Student: The target is a DUF4440 domain-containing protein, with this sequence: MNNDSTVIKELEAQRYLAMRQGDLPAFERLSHPQLTYVHSNGVQDSLSSYLSKCRDGLYVYHRIDHLIHQVRCSGDTALVFGEMSADITSHGVAKTIHNRTLTVWVKAGLQWQFFAYHPTPMAKPSAL

The starting minibinder is: QPIPETDEEPIQQLIPFYRRRAERMKAAGKTNLAPEEQRIVALLARAEKGDRSPALIAELKNLTAGP

Computed backbone of the complex, before any changes:
Amino acid sequence: MNNDSTVIKELEAQRYLAMRQGDLPAFERLSHPQLTYVHSNGVQDSLSSYLSKCRDGLYVYHRIDHLIHQVRCSGDTALVFGEMSADITSHGVAKTIHNRTLTVWVKAGLQWQFFAYHPTPMAKPSAL
Amino acid sequence: QPIPETDEEPIQQLIPFYRRRAERMKAAGKTNLAPEEQRIVALLARAEKGDRSPALIAELKNLTAGP
């Protein structure tokens, strides 16, 4: 249990790093093929449509800070409750975003894979 | 109460972005925008005709929120 929580924290950090660097191959390697990615405005992407939008420059992350509040592991499922703050360009528009986050990781064989992301925009900026 | 941002700023950024995106898609032989992008383009067409209604600006801000 503690080993899984440590692995999940590392993977969560690697996911945010891949997003900030625009390292789409790294993001894809971390991800389950059936990823569901929900954006803060409610738009939903698959892995392929999220990657396509990033390749086209629709989502660019200039800064990401994140905080993990809790990792809850149950069998082959891990839930990461946290926050993130980012400076982004979305569809050519520069913004700063702040979200309470839920990230789901699932274990397939020996590998944990990023399976779902669901943010809730914060009414007030986090301390991040 | 929220302090409003510049109402014109999203339109000023989005128009050149979507003009360039249309050019790049045509050059790549691509024809389809995502559904939220189709809505953005429709709103920008109204904005180019002078529409600056608060509802239009709010919708553009929401459509470009995320990721």
């Amino acid at each position: 249990m503690n080993n899984d929580s440590t692995v999940i924290k590392e993977l969560e950090a690697q996911r945010y790093l891949a997003m900030r660097q625009g390292d789409l191959p790294a993001f894809e390697r971390l991800s389950h093929p059936q990823l569901t990615y929900v954006h803060s405005n409610g738009v939903q992407d698959s892995l392929s449509s999220y990657l396509s939008k990033c390749r086209d420059g629709l989502y660019v992350y200039h800064r990401i800070d994140h905080l993990i509040h809790q990792v809850r592991c149950s069998g082959d499922t891990a839930l990461v409750f946290g926050e993130m703050s980012a400076d982004i360009t979305s569809h050519g528009v520069a913004k700063t975003i702040h979200n309470r986050t839920l990230t789901v990781w699932v274990k397939a064989g020996l590998q944990w894979q990023f399976f779902a992301y669901h943010p809730t925009p914060m009414a007030k900026p986090s301390a991040l | 109460q929220p302090i409003p941002e510049t109402d014109e700023e999203p339109i000023q950024q989005l128009i050149p972005f979507y003009r360039r995106r249309a050019e790049r898609m045509k050059a790549a032989g691509k024809t389809n925008l995502a559904p939220e992008e189709q809505r953005i383009v429709a709103l920008l067409a109204r904005a180019e005709k002078g529409d600056r209604s608060p509802a239009l600006i709010a919708e553009l801000k929401n459509l470009t929120a995320g990721p």

Tutor: All structures here are predicted, and every effect on binding comes from a computed interface score rather than an experiment.

Student: What happens with L63F and P67H? The binder's Leu63 backbone hydrogen-bonds to target Asn41, and Pro67 rests against target Tyr59, Tyr61 and Ile88.

Tutor: The design ranks far worse than the start, with no reliable pose. Histidine may fit that hydrophobic patch poorly, but either mutation could be responsible.

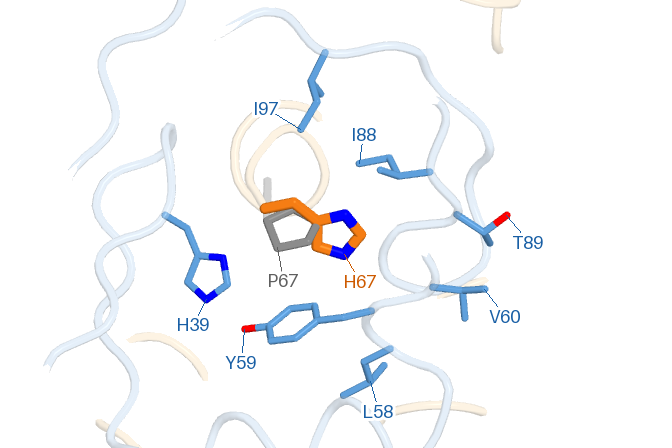
P67H near target Tyr59 and Ile88, with the old side chain gray, the new one orange and target residues blue. The close-ups each come from a single predicted structure, whose polar contacts are dashed; the discussion ignores those that don't recur across predictions.

Student: And L14Y, L63Y and A65T? Leu14 lies against target His91 and Val93, Leu63 has its backbone bond, and Ala65 grazes target Ser40, Asn41 and Lys95.

Tutor: This is far inferior to the start by the score, and its placement is uncertain. All three side chains grow, so crowding is plausible.

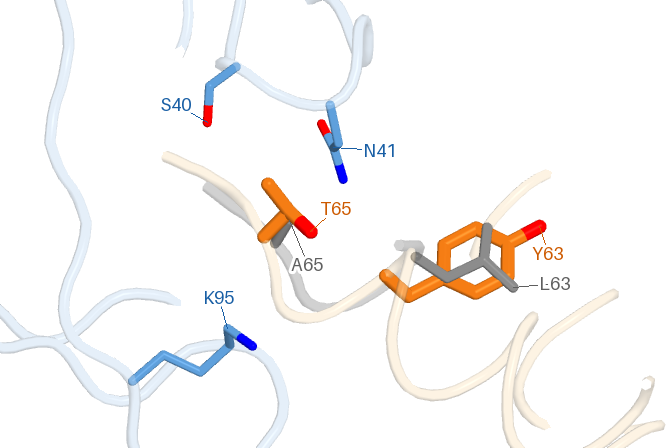
A65T and L63Y with target Ser40, Asn41 and Lys95.

Student: What about I3P? Ile3, in the binder's opening loop, has no lasting target contact.

Tutor: It ranks better and becomes the best design so far. Pro3 only brushes target Ala94, so the benefit may come from a stiffer loop.

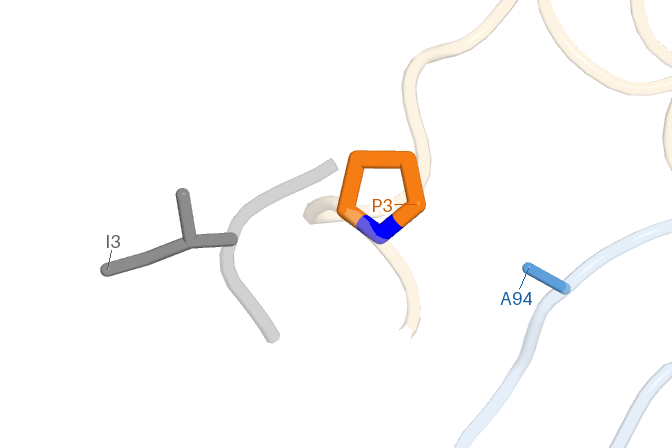
I3P near target Ala94, with the old binder laid onto the new pose.

Student: How does R21Y fare? Arg21, in the first helix, touches target Leu58 and forms a salt bridge with target Asp56.

Tutor: It ranks far worse, and no dependable pose emerges. Tyrosine cannot supply the positive charge that probably anchors this helix at Asp56.

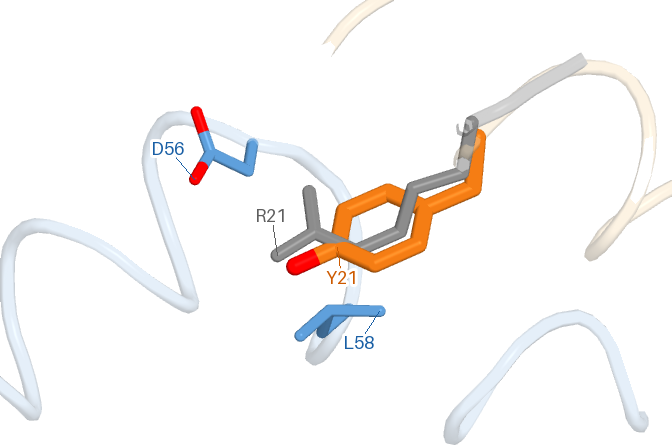
R21Y with target Asp56 and Leu58.

Student: And F17L, where the binder's ring lies against target Leu58, His91 and Gly92?

Tutor: The score finds it inferior. Leucine keeps Leu58 and His91 but loses Gly92, and binder Gln13 and Leu14 come off target Val93. Despite gains elsewhere, the smaller side chain seems to cover this surface less well.

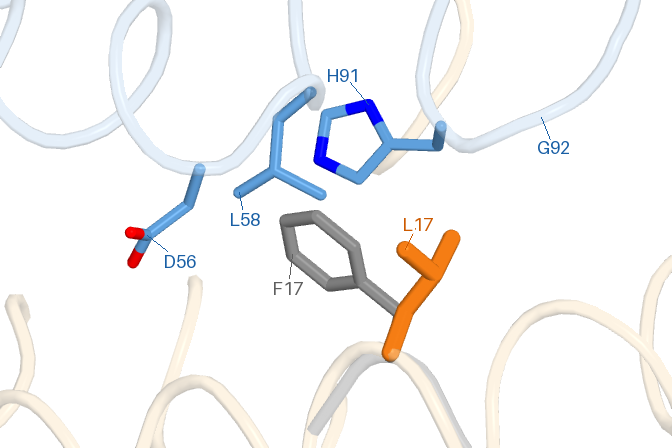
F17L with target Leu58, His91 and Gly92, the old binder laid onto the new pose.

Student: What do K30E, T64I and A65S do? Lys30 skims target Asp56. Thr64 touches target His91 and hydrogen-bonds to Ser90 and Lys95, while Ala65's backbone bonds to target Ser40.

Tutor: Together they rank better, and all three carry forward. Glu30 bonds to target Ser52 and forms a salt bridge with Arg55. Ile64 keeps Ser90 and His91, Ser65 bonds to Asn41 and Lys95, and binder Arg21 gains bonds to Ser52. The new polar pairings may help, though no single mutation can be credited.

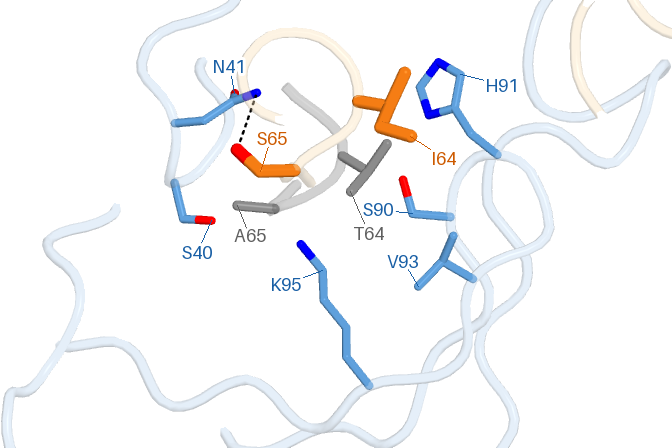
T64I and A65S with target Ser40, Asn41, Ser90, His91 and Lys95.

Student: What about Q13R with E37L? Gln13 now only grazes target His91, Gly92 and Val93, and Glu37 sits against target Lys53.

Tutor: The pair ranks far worse than the best design so far, without a trustworthy pose. Losing an acid beside Lys53 could hurt, as could the longer, charged Arg13.

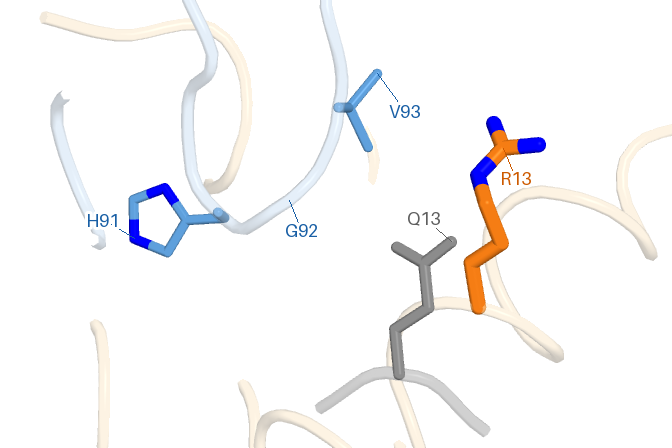
Q13R with target His91, Gly92 and Val93.

Student: And R24Y? Arg24, in the first helix, bonds to target Ser52, touches Arg55 and forms a salt bridge with Asp56.

Tutor: That design is inferior by the score. Tyr24 hardly reaches Asp56, and binder Arg21 loses Ser52. This acidic spot appears to prefer a positive partner to a ring.

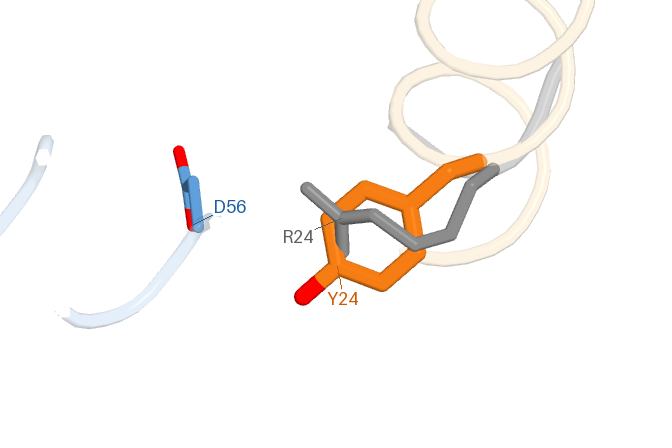
R24Y near target Asp56, with the old binder laid onto the new pose.

Student: How about Y18F? Tyr18 makes only light contact with target Leu58 and His91.

Tutor: The ranking is about unchanged, so tyrosine stays. Phe18 settles against His91, suggesting that the hydroxyl is dispensable here.

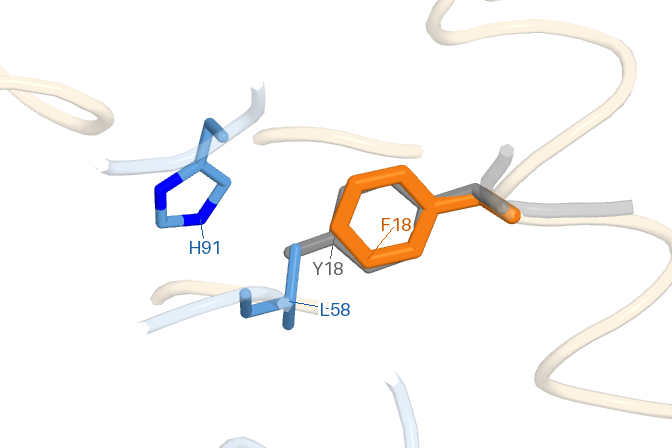
Y18F with target Leu58 and His91.

Student: And M25T, where the methionine just brushes target Ser52?

Tutor: It ranks worse. Thr25 makes no lasting contact, and the binder's Arg21 and Arg24 lose some of theirs. Threonine is branched and less suited to helices, so it may disturb how those arginines are presented.

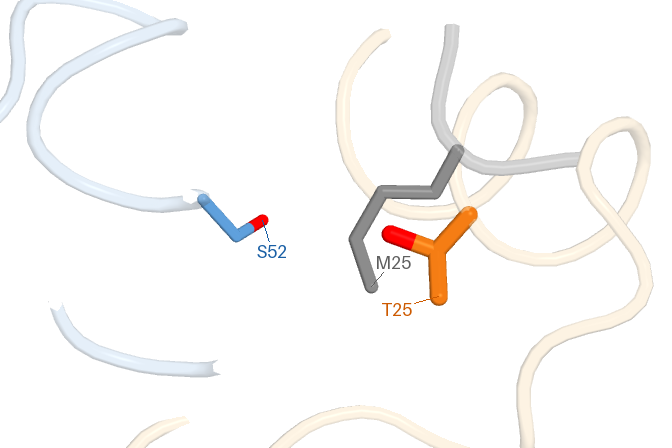
M25T near target Ser52.

Student: What of R21M with A34P? Arg21 now bonds to target Ser52, touches Lys53 and Leu58, and pairs with Asp56. Ala34 skims target Asp45 and Lys53.

Tutor: The score puts this far below the best design so far, and the pose is unresolved. Losing arginine's charge fits the R21Y result, although the proline could also distort its loop.

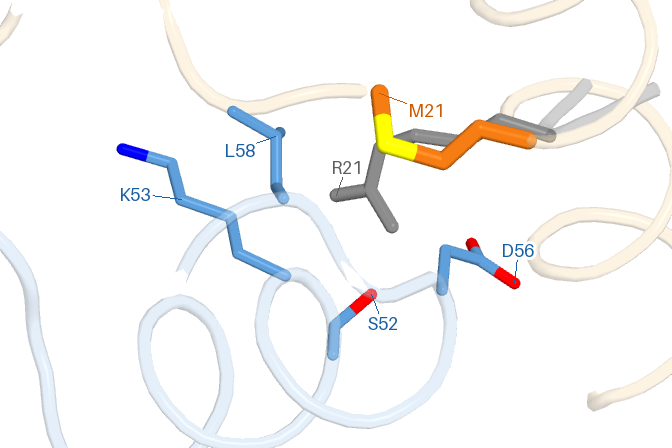
R21M with target Ser52, Lys53, Asp56 and Leu58, the variant laid onto the earlier design's pose.

Student: And E30M, G66V and P67V? Glu30 holds target Ser52 and Arg55, and Gly66's backbone bonds to target Ser90. Pro67 bonds to target Ser40 and lies against His39, Tyr59, Tyr61 and Ile88.

Tutor: This design ranks far worse. Both valines find packing, Val66 against His39 and Asn41 and Val67 on much of proline's patch. But Met30 loses the salt bridge, and binder Arg24 loses contacts too. Those losses, or a strained tail, may outweigh the packing.

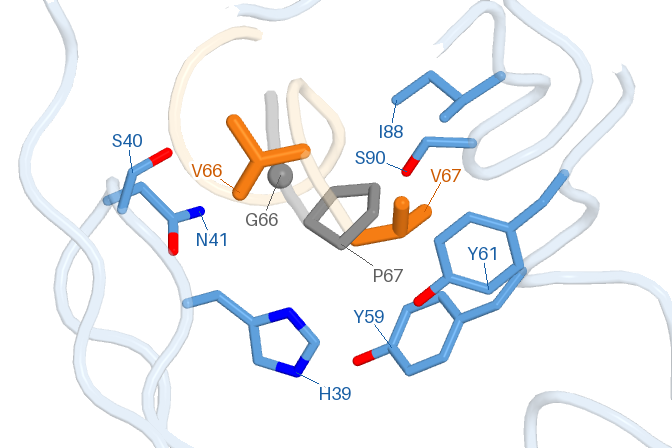
G66V and P67V with target His39, Asn41, Tyr59, Tyr61, Ile88 and Ser90.

Student: What happens with P10M? Pro10, in the first helix, makes no consistent target contact.

Tutor: It is superior by the score and is kept. Met10 reaches target Val93, as do binder Pro4 and Leu14, while Pro3 settles on Ala94. This hydrophobic cluster seems to more than offset Arg21's lost bonds to Ser52.

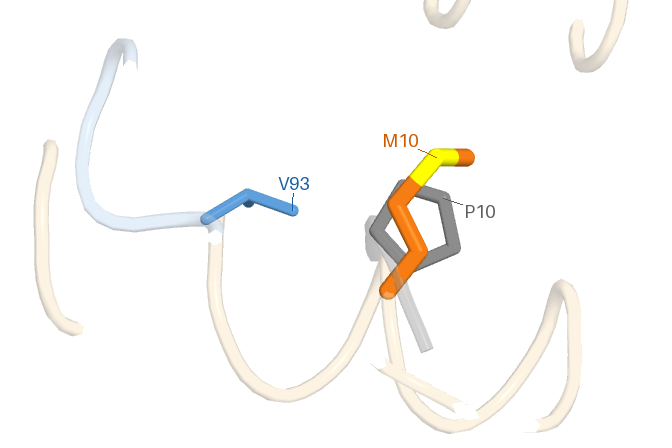
P10M with target Val93, the old binder laid onto the new pose.

Student: And I15M with P16D? Neither first-helix residue has a lasting target contact.

Tutor: They rank better, giving a new best design so far. The replacements make no lasting contact either, so contacts do not explain it. Removing a mid-helix proline might steady the helix, but the mutations are not tested apart.

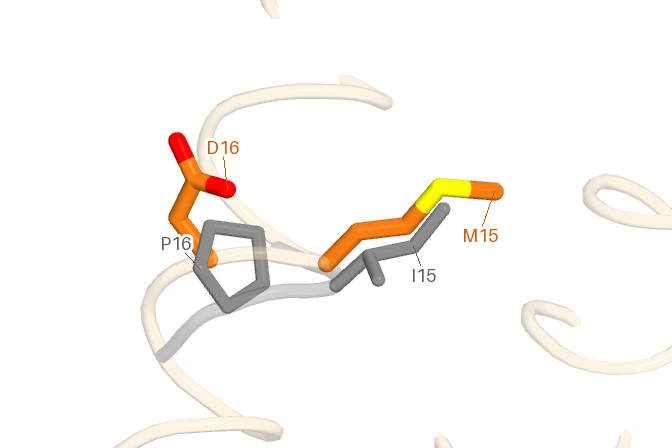
I15M and P16D, with no target residue close enough to draw.

Student: What does E37L do alone? Glu37, in the second helix, now rests against target Leu58.

Tutor: The design ranks worse. Leu37 still touches Leu58, but binder Arg21 loses that contact and Ile40 leaves target His91. Glutamate may help position its neighbours.

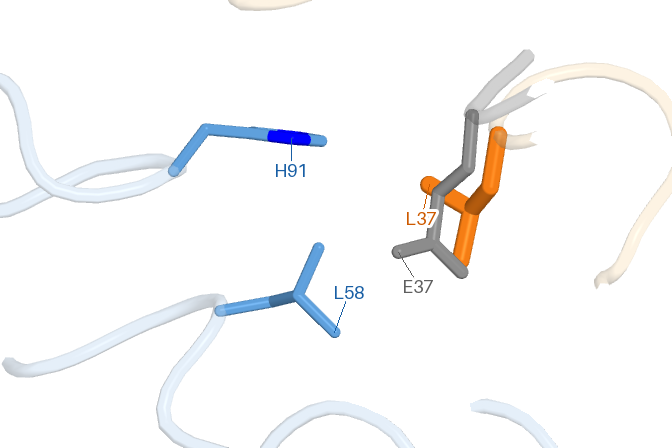
E37L with target Leu58 and His91.

Student: And S65I? Ser65's backbone currently bonds to target Ser40.

Tutor: It ranks about level, and serine stays. Ile65 packs against Ser40 and Asn41 and bonds through its backbone to Lys95. Neighbouring backbone bonds are exchanged, so gains and losses may cancel.

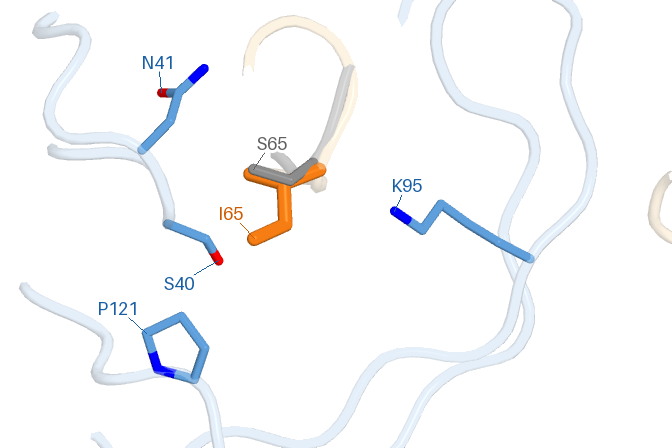
S65I with target Ser40, Asn41 and Lys95.

Student: What about R21H with P67E? Arg21 touches target Leu58 and pairs with Asp56, and Pro67 covers target Tyr59, Tyr61 and Ile88.

Tutor: The result is inferior by the score. His21 touches Asp56 without a salt bridge. Glu67 hydrogen-bonds to target Tyr37, His39, Ser40, Tyr61 and Asn99, but gives up proline's packing. The new bonds apparently do not repay one or both losses.

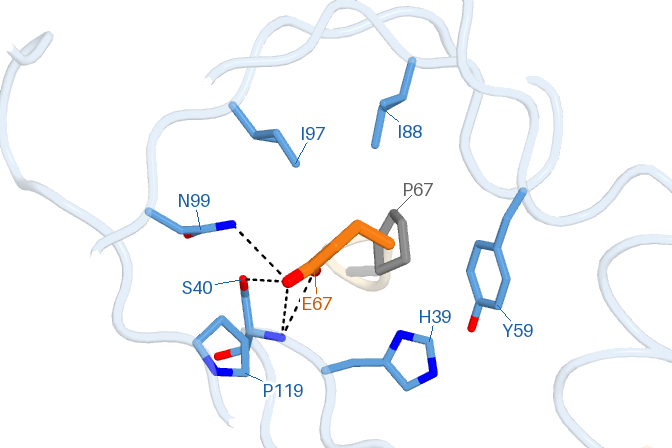
P67E with target His39, Ser40, Tyr59, Ile88, Ile97 and Asn99.

Student: Which design is best overall?

Tutor: The one carrying I3P, P10M, I15M, P16D, K30E, T64I and A65S. It ranks far better than the start and has a confidently predicted interface: QPPPETDEEMIQQLMDFYRRRAERMKAAGETNLAPEEQRIVALLARAEKGDRSPALIAELKNLISGP

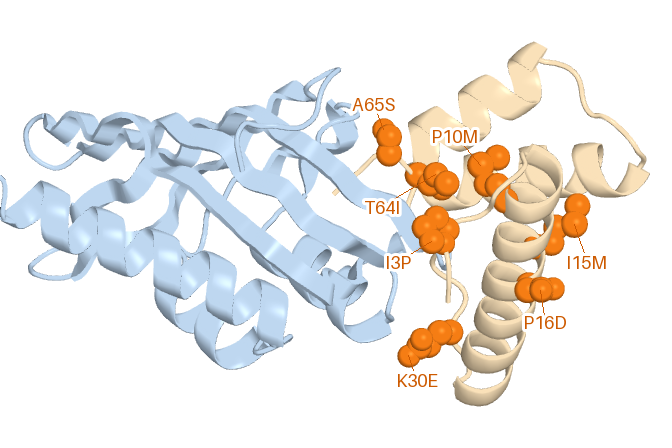
The final complex, with the target pale blue, the binder pale orange and side chains that differ from the start as orange spheres.

Student: So what does this target want from a binder?

Tutor: The predictions favor nonpolar cover over target Leu58 and the stretch from His91 to Ala94. On the binder, that means a ring at 17, tyrosine or phenylalanine at 18, and Pro3, Met10, Leu14, Ile40 and Ile64 around them. They also favor arginine at 21 and 24 near target Asp56, and the leading design pairs Glu36 with target Lys53.

The binder's tail bonds through its backbone to target Ser40, Asn41, Ser90 and Lys95, with Pro67 on Tyr59, Tyr61 and Ile88, while position 65 accepts serine or isoleucine. The predictions argue against removing those arginines, shrinking Phe17, or placing threonine at 25 or leucine at 37. Rings at 63 and replacements for Pro67 also look risky, though they appear only alongside other mutations.